Engineer: An arginine on one of the target's helices sits in the middle of this site, with small hydrophobic residues on one side and the binder's aspartates on the other. The target is helveticin from Lactobacillales, possibly a single domain of it, and the binder is a nanobody.

Target: MSTKDYIELVELALWIISNISVTVLGYVHFKEKQQISFIQLARQLMIDYVYFYDKELISNEKKLNNVVRAVVTSLEKKGFVVSENDVKNIIAGIEKIVTDLRFKQINS

Starting binder: QVQLQESGGGLVQPGGSLRLSCAASGDISSIYFVGWYRQSPGKQRELVATIDNDGDTDHVYSVKGRFTISRENAKNAWYLQMNSLKPEDTGVYYCHALLKSATHSWGQGTQVTVSS

The predicted pose of the binder on its target:
Amino acid sequence: MSTKDYIELVELALWIISNISVTVLGYVHFKEKQQISFIQLARQLMIDYVYFYDKELISNEKKLNNVVRAVVTSLEKKGFVVSENDVKNIIAGIEKIVTDLRFKQINS
Amino acid sequence: QVQLQESGGGLVQPGGSLRLSCAASGDISSIYFVGWYRQSPGKQRELVATIDNDGDTDHVYSVKGRFTISRENAKNAWYLQMNSLKPEDTGVYYCHALLKSATHSWGQGTQVTVSS
């Protein structure tokens, strides 16, 4: 994998995460350092676990399930409450990251 | 919809053991994973352990080596084996399922009290 290909992959991941972050920030409009910490940690966890499980020799459904569990439980271990709406946003974000990684892998 | 009911709580001396059970009904195939949570009086509910549909388990550091989450092969029951219990383990224990719809399903809870 070339240095140029690596940079493009990182840029794509950052663009995807930016869209997710904007949506969550539009929800959160403000208030508490804990909410900002939640968004930042959730974003980092989604990126880290998508990349980790992308390497596993398992079905795409199993990869998604593993990432969802890992992200949600990691947030809860840090003391955050993960609401139903948070889970929906996490699932949507993970699915988009995985889909974009698949597209990039096929076209590279 | 998934309904969960816990059992097996009780009073036990420090160093003792208890086994909690969670029975599930409804759409079991809709579950991402099952976990046990606990809540001490006046505190926020906290994660204890999780298990996914393949039997892969994870435990929080404070219970690792003492508690073990497991499931029954029929896939309608989950267990939390609690060994070497400490007074700090006292609280209400909840069975939890995260559904693929993103819904949290909770049992009503079972009391665990560890005191001499």
């Amino acid at each position: 994998m070339s240095t140029k290909d690596y940079i493009e992959l990182v840029e794509l991941a950052l663009w995807i995460i930016s869209n997710i972050s904007v949506t969550v920030l539009g929800y959160v409009h403000f208030k508490e350092k804990q909410q900002i910490s939640f968004i930042q940690l959730a974003r980092q966890l989604m990126i880290d676990y998508v990349y980790f499980y992308d390497k596993e020799l398992i079905s795409n459904e199993k990869k998604l399930n593993n990432v969802v569990r890992a992200v949600v439980t990691s947030l809860e271990k840090k003391g955050f409450v993960v609401s139903e709406n948070d889970v929906k946003n996490i699932i949507a974000g993970i699915e988009k990251i995985v889909t974009d990684l698949r597209f990039k892998q096929i076209n590279s | 919809q998934v309904q969960l009911q816990e059992s097996g709580g009780g009073l036990v001396q420090p160093g003792g053991s208890l086994r909690l059970s969670c029975a599930a009904s409804g759409d079991i195939s809709s579950i991402y994973f099952v976990g046990w949570y606990r809540q001490s009086p006046g505190k926020q509910r906290e994660l204890v352990a999780t298990i996914d549909n393949d039997g892969d388990t994870d435990h929080v550091y404070s219970v690792k080596g003492r508690f073990t989450i497991s499931r029954e092969n029929a896939k309608n029951a989950w267990y939390l084996q609690m060994n070497s219990l400490k007074p700090e383990d006292t609280g209400v224990y909840y069975c939890h399922a995260l559904l693929k719809s993103a819904t949290h399903s909770w049992g009503q809870g079972t009391q665990v009290t560890v005191s001499s």

Analyst: That is target Arg69, numbering each chain sequentially rather than by an antibody scheme. The binder's CDR2 gathers around it, while CDR1 and CDR3 cover the patch formed by target Val68, Val87 and Ile91. All structures and binding effects here are computed estimates, untested by experiment.

Engineer: Take F33R+A102N+H104Y. In the binder, Phe33 of CDR1 rests on target Arg69, Val72 and Thr73. In CDR3, Ala102 meets target Val87 and Lys88, and His104 hydrogen-bonds to the target's Val82 backbone. Does this variant weaken the interaction?

Analyst: Yes, the predicted weakening is severe, and no reliable binding mode emerges. A new arginine beside target Arg69 could repel it, though any of the mutations might be responsible.

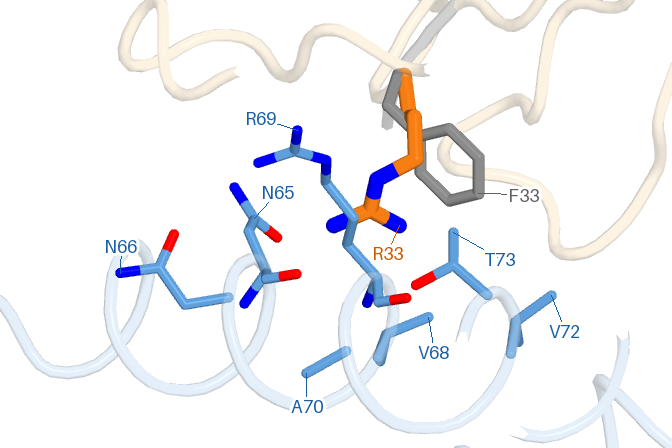
F33R overlaid on the earlier pose near target Arg69, Val72 and Thr73, with the old side chain gray, the new one orange and target residues blue. The close-ups each come from a single predicted structure, whose polar contacts are dashed; the text follows the consensus of the predictions, so the two can differ.

Engineer: Imagine the running best with F33Y+I51T+L98M. Besides Phe33, that changes CDR2's Ile51, which grazes target Arg69, and CDR3's Leu98, which leans on target Val87. How would affinity compare?

Analyst: Predicted affinity is far lower, with no dependable pose. Threonine is smaller and more polar than isoleucine, and methionine more flexible than leucine, but the effects can't be separated.

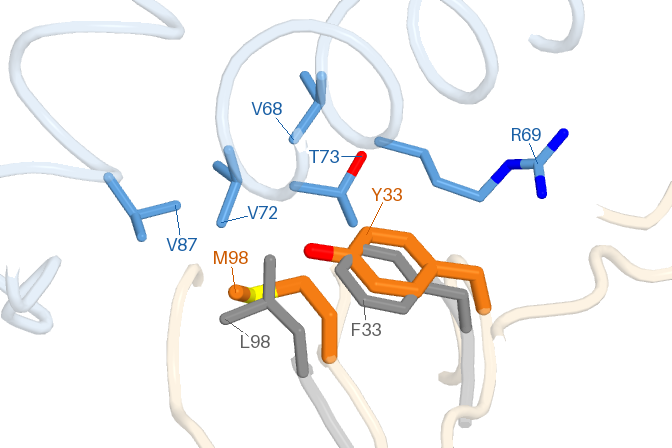
F33Y and L98M with target Arg69, Val72, Thr73 and Val87.

Engineer: In CDR2, Asp54 and Asp58 form salt bridges with target Lys62 and Lys77, respectively. Ser101 in CDR3 only brushes target Glu84 and Lys88. Is D54A+D58L+S101N a stronger binder?

Analyst: No, it is predicted to be much weaker, and its placement is uncertain. Stripping the lysines of their acidic partners is a plausible cause.

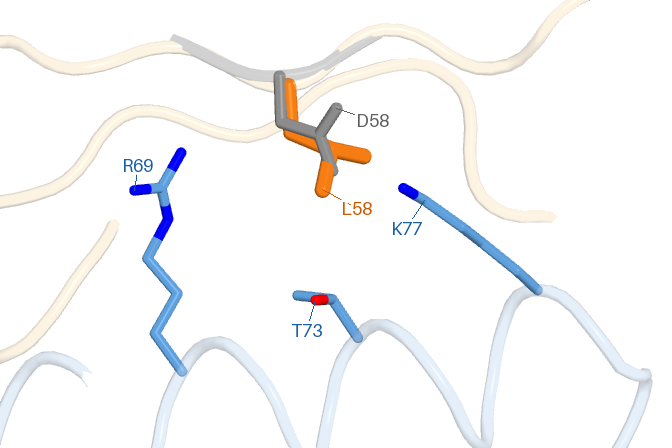
D58L superimposed on the earlier pose, with target Arg69, Thr73 and Lys77.

Engineer: Does binding survive S101D alone, at that lightly touching serine?

Analyst: No, modeled binding weakens sharply and no trustworthy pose remains. Aspartate might repel target Glu84 or disturb the loop, but such faint contacts don't explain the size of the loss.

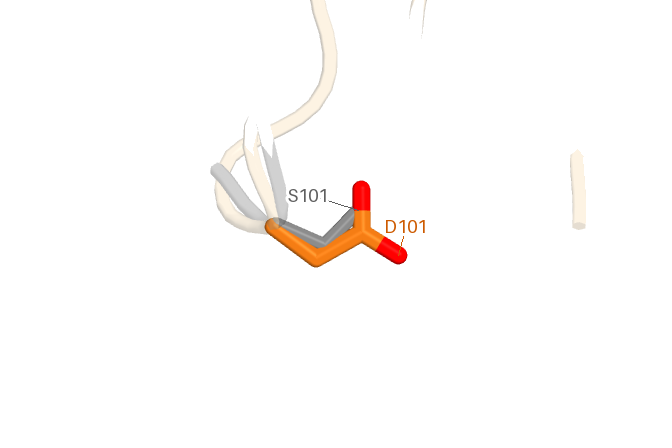
S101D, with no target residue near enough to be drawn.

Engineer: Tyr32 in CDR1 lies against target Asn65, Val68 and Ile91. Is Y32F harmful or helpful?

Analyst: Neither, by the prediction. Phenylalanine keeps the same partners, although a backbone hydrogen bond between binder Thr50 and target Arg69 disappears. The ring seems to do the work on this mostly hydrophobic patch, without needing the hydroxyl.

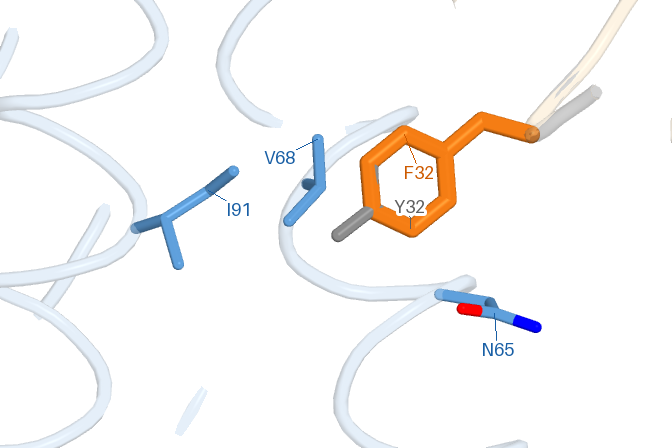
Y32F beside target Asn65, Val68 and Ile91.

Engineer: Y32Q+D52N+L98V changes that ring, the leucine on target Val87, and CDR2's Asp52, which lies against target Arg69 in a salt bridge. Does it weaken the interaction?

Analyst: Yes, drastically in the model, which finds no convincing complex. Glutamine and valine probably cover the hydrophobic patch less well, though neither is isolated from the change at 52.

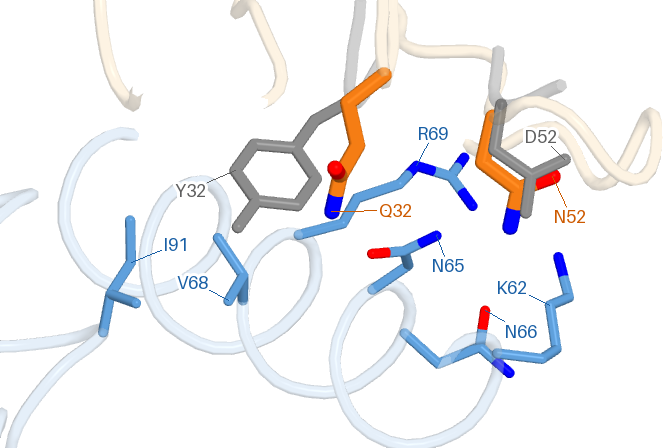
Y32Q and D52N placed on the earlier pose, near target Asn65, Val68, Arg69 and Ile91.

Engineer: Suppose we have Y32F+D56R+A102F. Asp56 in CDR2 holds target Arg69 by a salt bridge and a backbone hydrogen bond, and Ala102 sits against target Val87 and Lys88. What happens to affinity?

Analyst: It is expected to fall steeply, with no settled pose. Y32F alone is neutral, so suspicion falls on an arginine facing target Arg69, or a bulky ring where alanine fits.

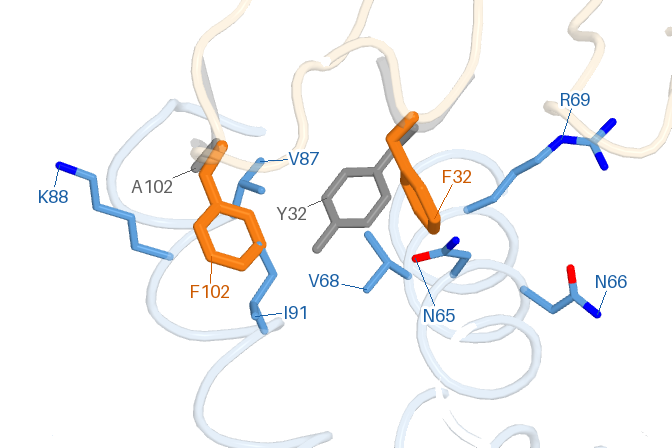
A102F and Y32F overlaid on the earlier pose, with target Val68, Val87, Lys88 and Ile91.

Engineer: Thr50 in CDR2 hydrogen-bonds to target Arg69 and touches Thr73. Is the T50E variant stronger?

Analyst: No, it is computed to be far weaker and has no reliable pose. An acid near arginine sounds attractive, but glutamate may be too long here, or too close to the binder's own aspartates.

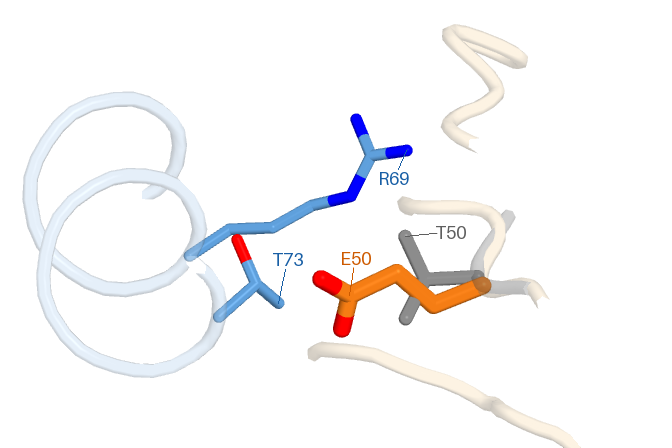
T50E superimposed on the earlier pose beside target Arg69 and Thr73.

Engineer: Y32H+F33P+T103A replaces the CDR1 rings lying around target Val68 and Arg69, plus CDR3's Thr103, which just reaches target Glu84. Does binding stay intact?

Analyst: No, predicted binding largely collapses, leaving no clear placement. Histidine is more polar, and proline removes a ring face while constraining the backbone. Either could undo CDR1's fit.

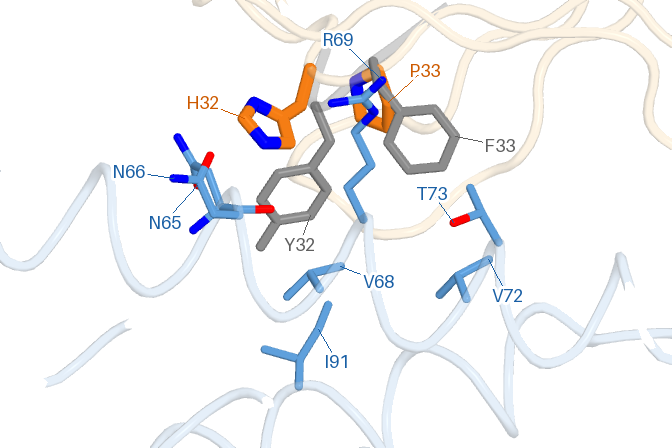
Y32H and F33P set on the earlier pose, with target Val68, Arg69, Val72 and Ile91.

Engineer: Is D56Q, at the aspartate paired with target Arg69, harmful or helpful?

Analyst: Harmful, the model suggests. Glutamine hardly reaches the arginine, and binder Thr50 loses its backbone hydrogen bond there too. That bond also vanishes with the neutral Y32F, so the missing charge pair is the likelier cause.

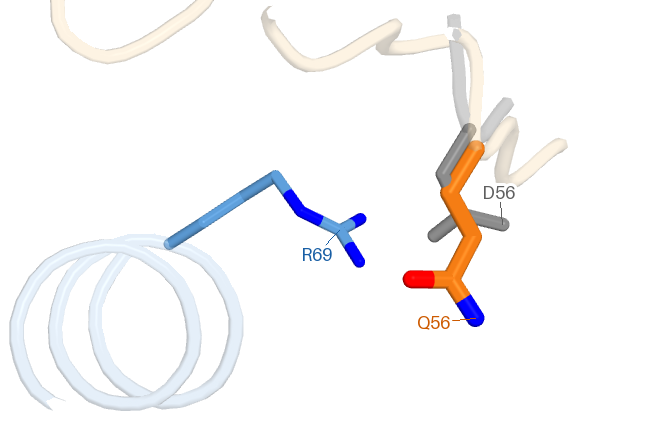
D56Q with target Arg69.

Engineer: Does L98I, at the leucine resting on target Val87, weaken the interaction?

Analyst: Yes, the predicted loss is large, with no credible pose. Isoleucine is equally hydrophobic but branches nearer the backbone, so shape probably matters here.

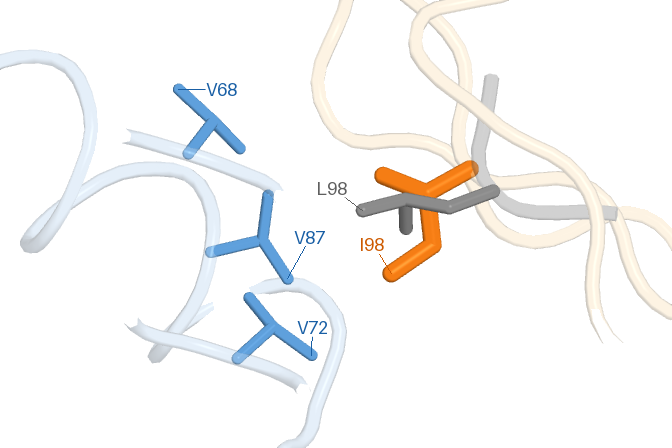
L98I near target Val68, Val72 and Val87.

Engineer: Picture T50D+D52N+D58R. Binder Thr50 and Asp52 both engage target Arg69, and Asp58 pairs with target Lys77. How would affinity compare with the running best?

Analyst: It is predicted to be far lower, and the pose is unresolved. Arginine at 58 would face a like charge, and an acid at 50 recalls T50E, but the blame can't be divided.

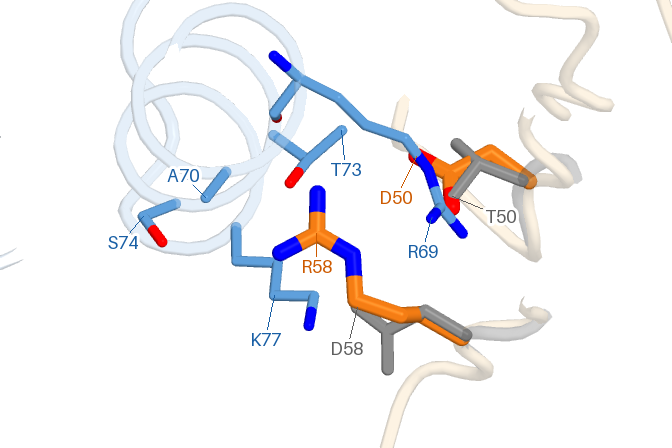
D58R and T50D overlaid on the earlier pose, with target Arg69, Thr73 and Lys77.

Engineer: Asp54 lies against target Lys62 and pairs with its charge. Is D54T a stronger binder?

Analyst: No, it is modeled as weaker. Threonine still touches the lysine but cannot form the salt bridge, which probably accounts for the loss. Binder Thr50's backbone bond to target Arg69 goes as well.

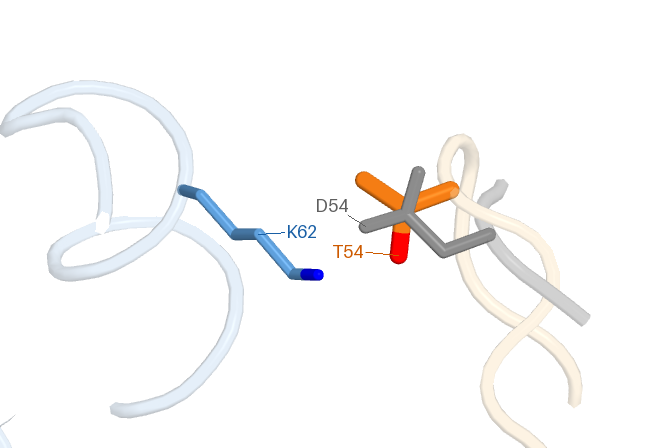
D54T beside target Lys62.

Engineer: Ile51 scarcely touches target Arg69. Does binding survive I51Y?

Analyst: No, it drops heavily in the prediction, with no dependable pose. The contacts offer no explanation. This position usually faces a nanobody's core, so tyrosine may distort CDR2.

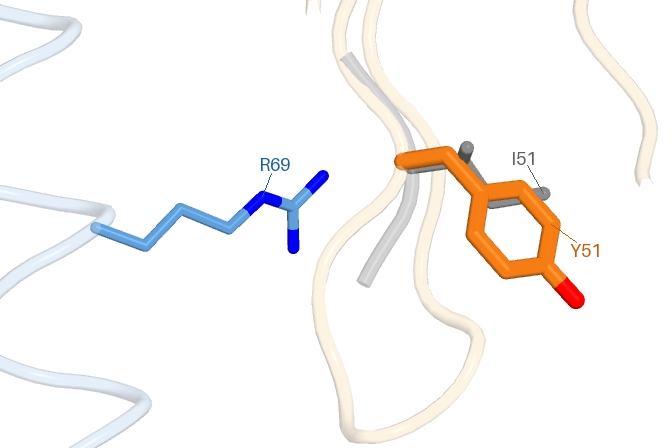
I51Y placed on the earlier pose near target Arg69.

Engineer: D52G removes the side chain that lies on target Arg69 and forms a salt bridge with it. Harmful or helpful?

Analyst: Helpful, according to the prediction, and it becomes the running best. Glycine barely meets the arginine, but the surroundings shift. Binder Thr50 gains a hydrogen bond to target Thr73, and Asp58 now touches that threonine, while Phe33 leaves it. In the binder's framework, Leu47 moves from target Lys77 to Glu76, and Tyr37 loses its hydrogen bond to Glu76. Glycine may relieve crowding among CDR2's acids and let the loop resettle.

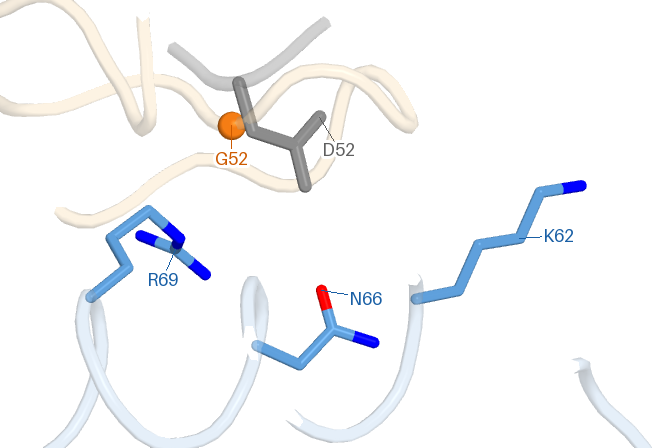
D52G with target Lys62, Asn66 and Arg69.

Engineer: With Gly52 carried forward, take I31L+Y32F+F33Y in CDR1. Ile31 has no steady contact, Tyr32 covers target Asn65, Val68 and Ile91, and Phe33 now rests on target Arg69 and Val72. Does this weaken the interaction?

Analyst: No, the modeled interaction tightens, and this becomes the running best. Binder Leu31 grazes target Asn65, Phe32 adds target Leu64 to its partners, and Tyr33 keeps target Arg69 while trading Val72 for Thr73. Binder Tyr37 regains its bond to target Glu76 and Leu47 returns to target Lys77, while Thr50 and Asp58 give up their new contacts with target Thr73.

Better seating of the rings is a plausible reason, but no single mutation earns the credit. F33Y also appears in an earlier, poorly scoring variant, so its companions evidently matter.

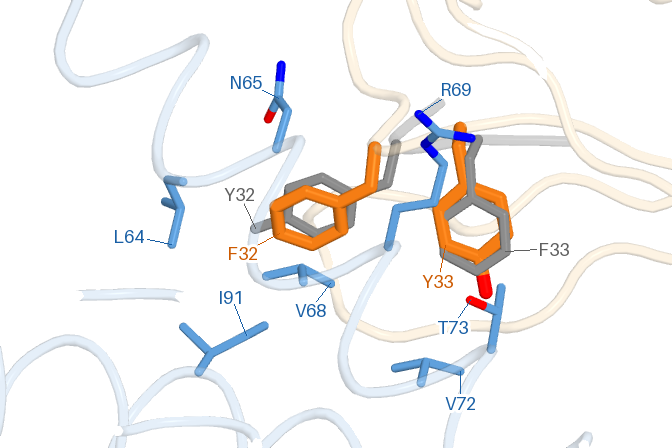
Y32F and F33Y with target Leu64, Val68, Arg69, Thr73 and Ile91.

Engineer: Keep those and add T50E+S101N+H104Y. Thr50 hydrogen-bonds to target Arg69, Ser101 skims target Glu84 and Lys88, and His104 bonds to the target's Val82 backbone. Where would affinity stand?

Analyst: Far below the running best in the prediction, with no reliable pose. T50E alone does similar damage to the starting design and may suffice here, so this says little about the CDR3 mutations.

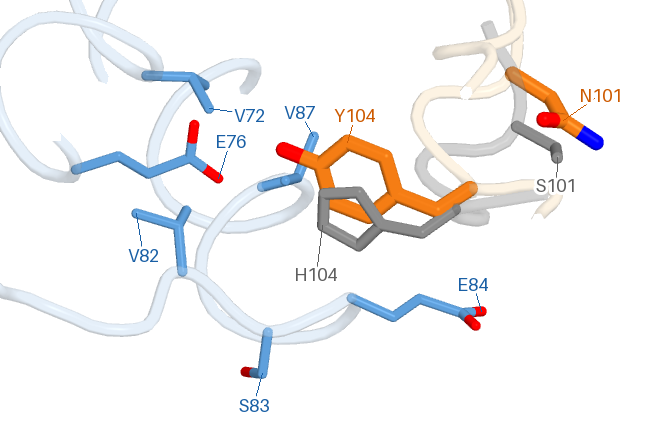
H104Y and S101N superimposed on the earlier pose, with target Val82, Ser83, Glu84 and Val87.

Engineer: Tyr33 lies on target Arg69 and Thr73, Asp54 now only brushes target Asn66, and Asp56 keeps its salt bridge to target Arg69. Is Y33Q+D54N+D56E stronger?

Analyst: No, it is expected to be much weaker, and no firm pose appears. Losing the ring against the arginine could be responsible, as could lengthening its acidic partner.

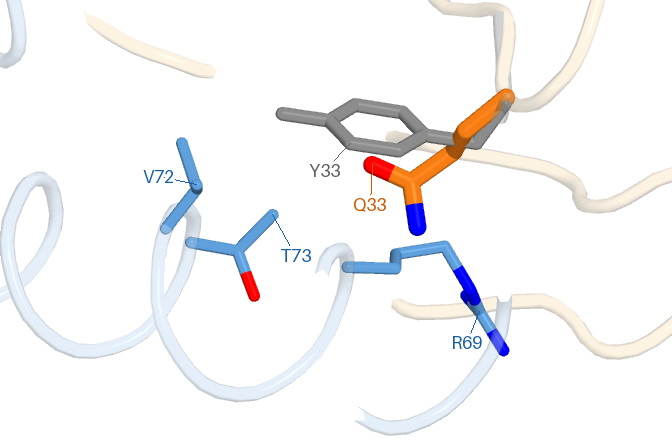
Y33Q overlaid on the earlier pose near target Arg69, Val72 and Thr73.

Engineer: Phe32 covers target Leu64, Asn65, Val68 and Ile91, Gly52 is just within reach of target Arg69, and His104 bonds to the target's Val82 backbone. Does binding survive F32M+G52W+H104W?

Analyst: No, computed binding falls sharply, without a convincing pose. Tryptophan may crowd the space glycine opens or spoil the histidine's bond, and methionine lacks the flat ring.

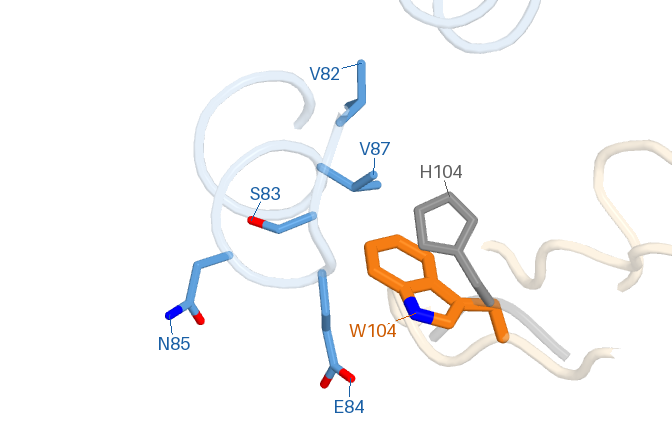
H104W set on the earlier pose, with target Val82, Glu84 and Val87.

Engineer: Which design comes out best overall, and what does this target want?

Analyst: The one carrying I31L+Y32F+F33Y+D52G. It is predicted to bind far better than the start, with a confidently modeled interface.

Final binder: QVQLQESGGGLVQPGGSLRLSCAASGDISSLFYVGWYRQSPGKQRELVATIGNDGDTDHVYSVKGRFTISRENAKNAWYLQMNSLKPEDTGVYYCHALLKSATHSWGQGTQVTVSS

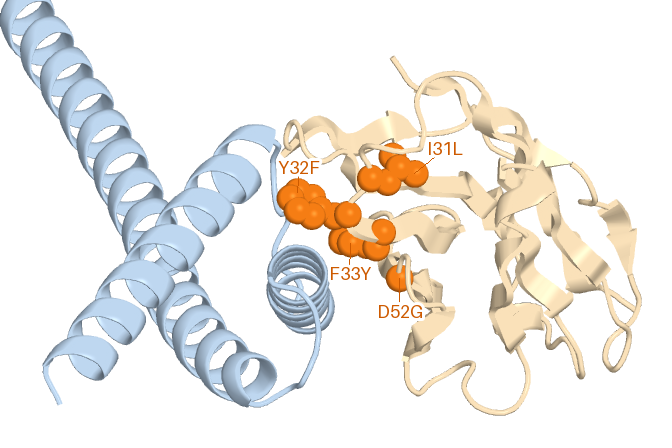
The whole final complex, with the target pale blue, the binder pale orange and side chains that differ from the start as orange spheres.

Analyst: The predictions favor aromatic rings in CDR1, with binder Phe32 on target Leu64, Val68 and Ile91, and Tyr33 against target Arg69. That arginine also suits a hydrogen bond from binder Thr50 and a salt bridge from Asp56, with glycine preferred over aspartate at 52.

Around this center, the favored design pairs binder Asp58 with target Lys77 and Lys100 with target Glu61. Framework Tyr37 bonds to target Glu76, while Leu47 and Val60 rest on target Lys77. In CDR3, Leu98 and the small Ala102 cover target Val87, Thr103 bonds to target Glu84, and His104 to the target's Val82 backbone. Several of these roles rest on modeled contacts alone, without an isolating variant.

The predictions argue against glutamate at 50, tyrosine at 51, isoleucine at 98, aspartate at 101 and neutralizing Asp56. Asp54 seems useful while it reaches target Lys62. Less certainly, since the evidence comes from combined mutations, they discourage losing the CDR1 rings, adding bulk at 52, 102 or 104, and placing positive charges opposite target Arg69 or Lys77.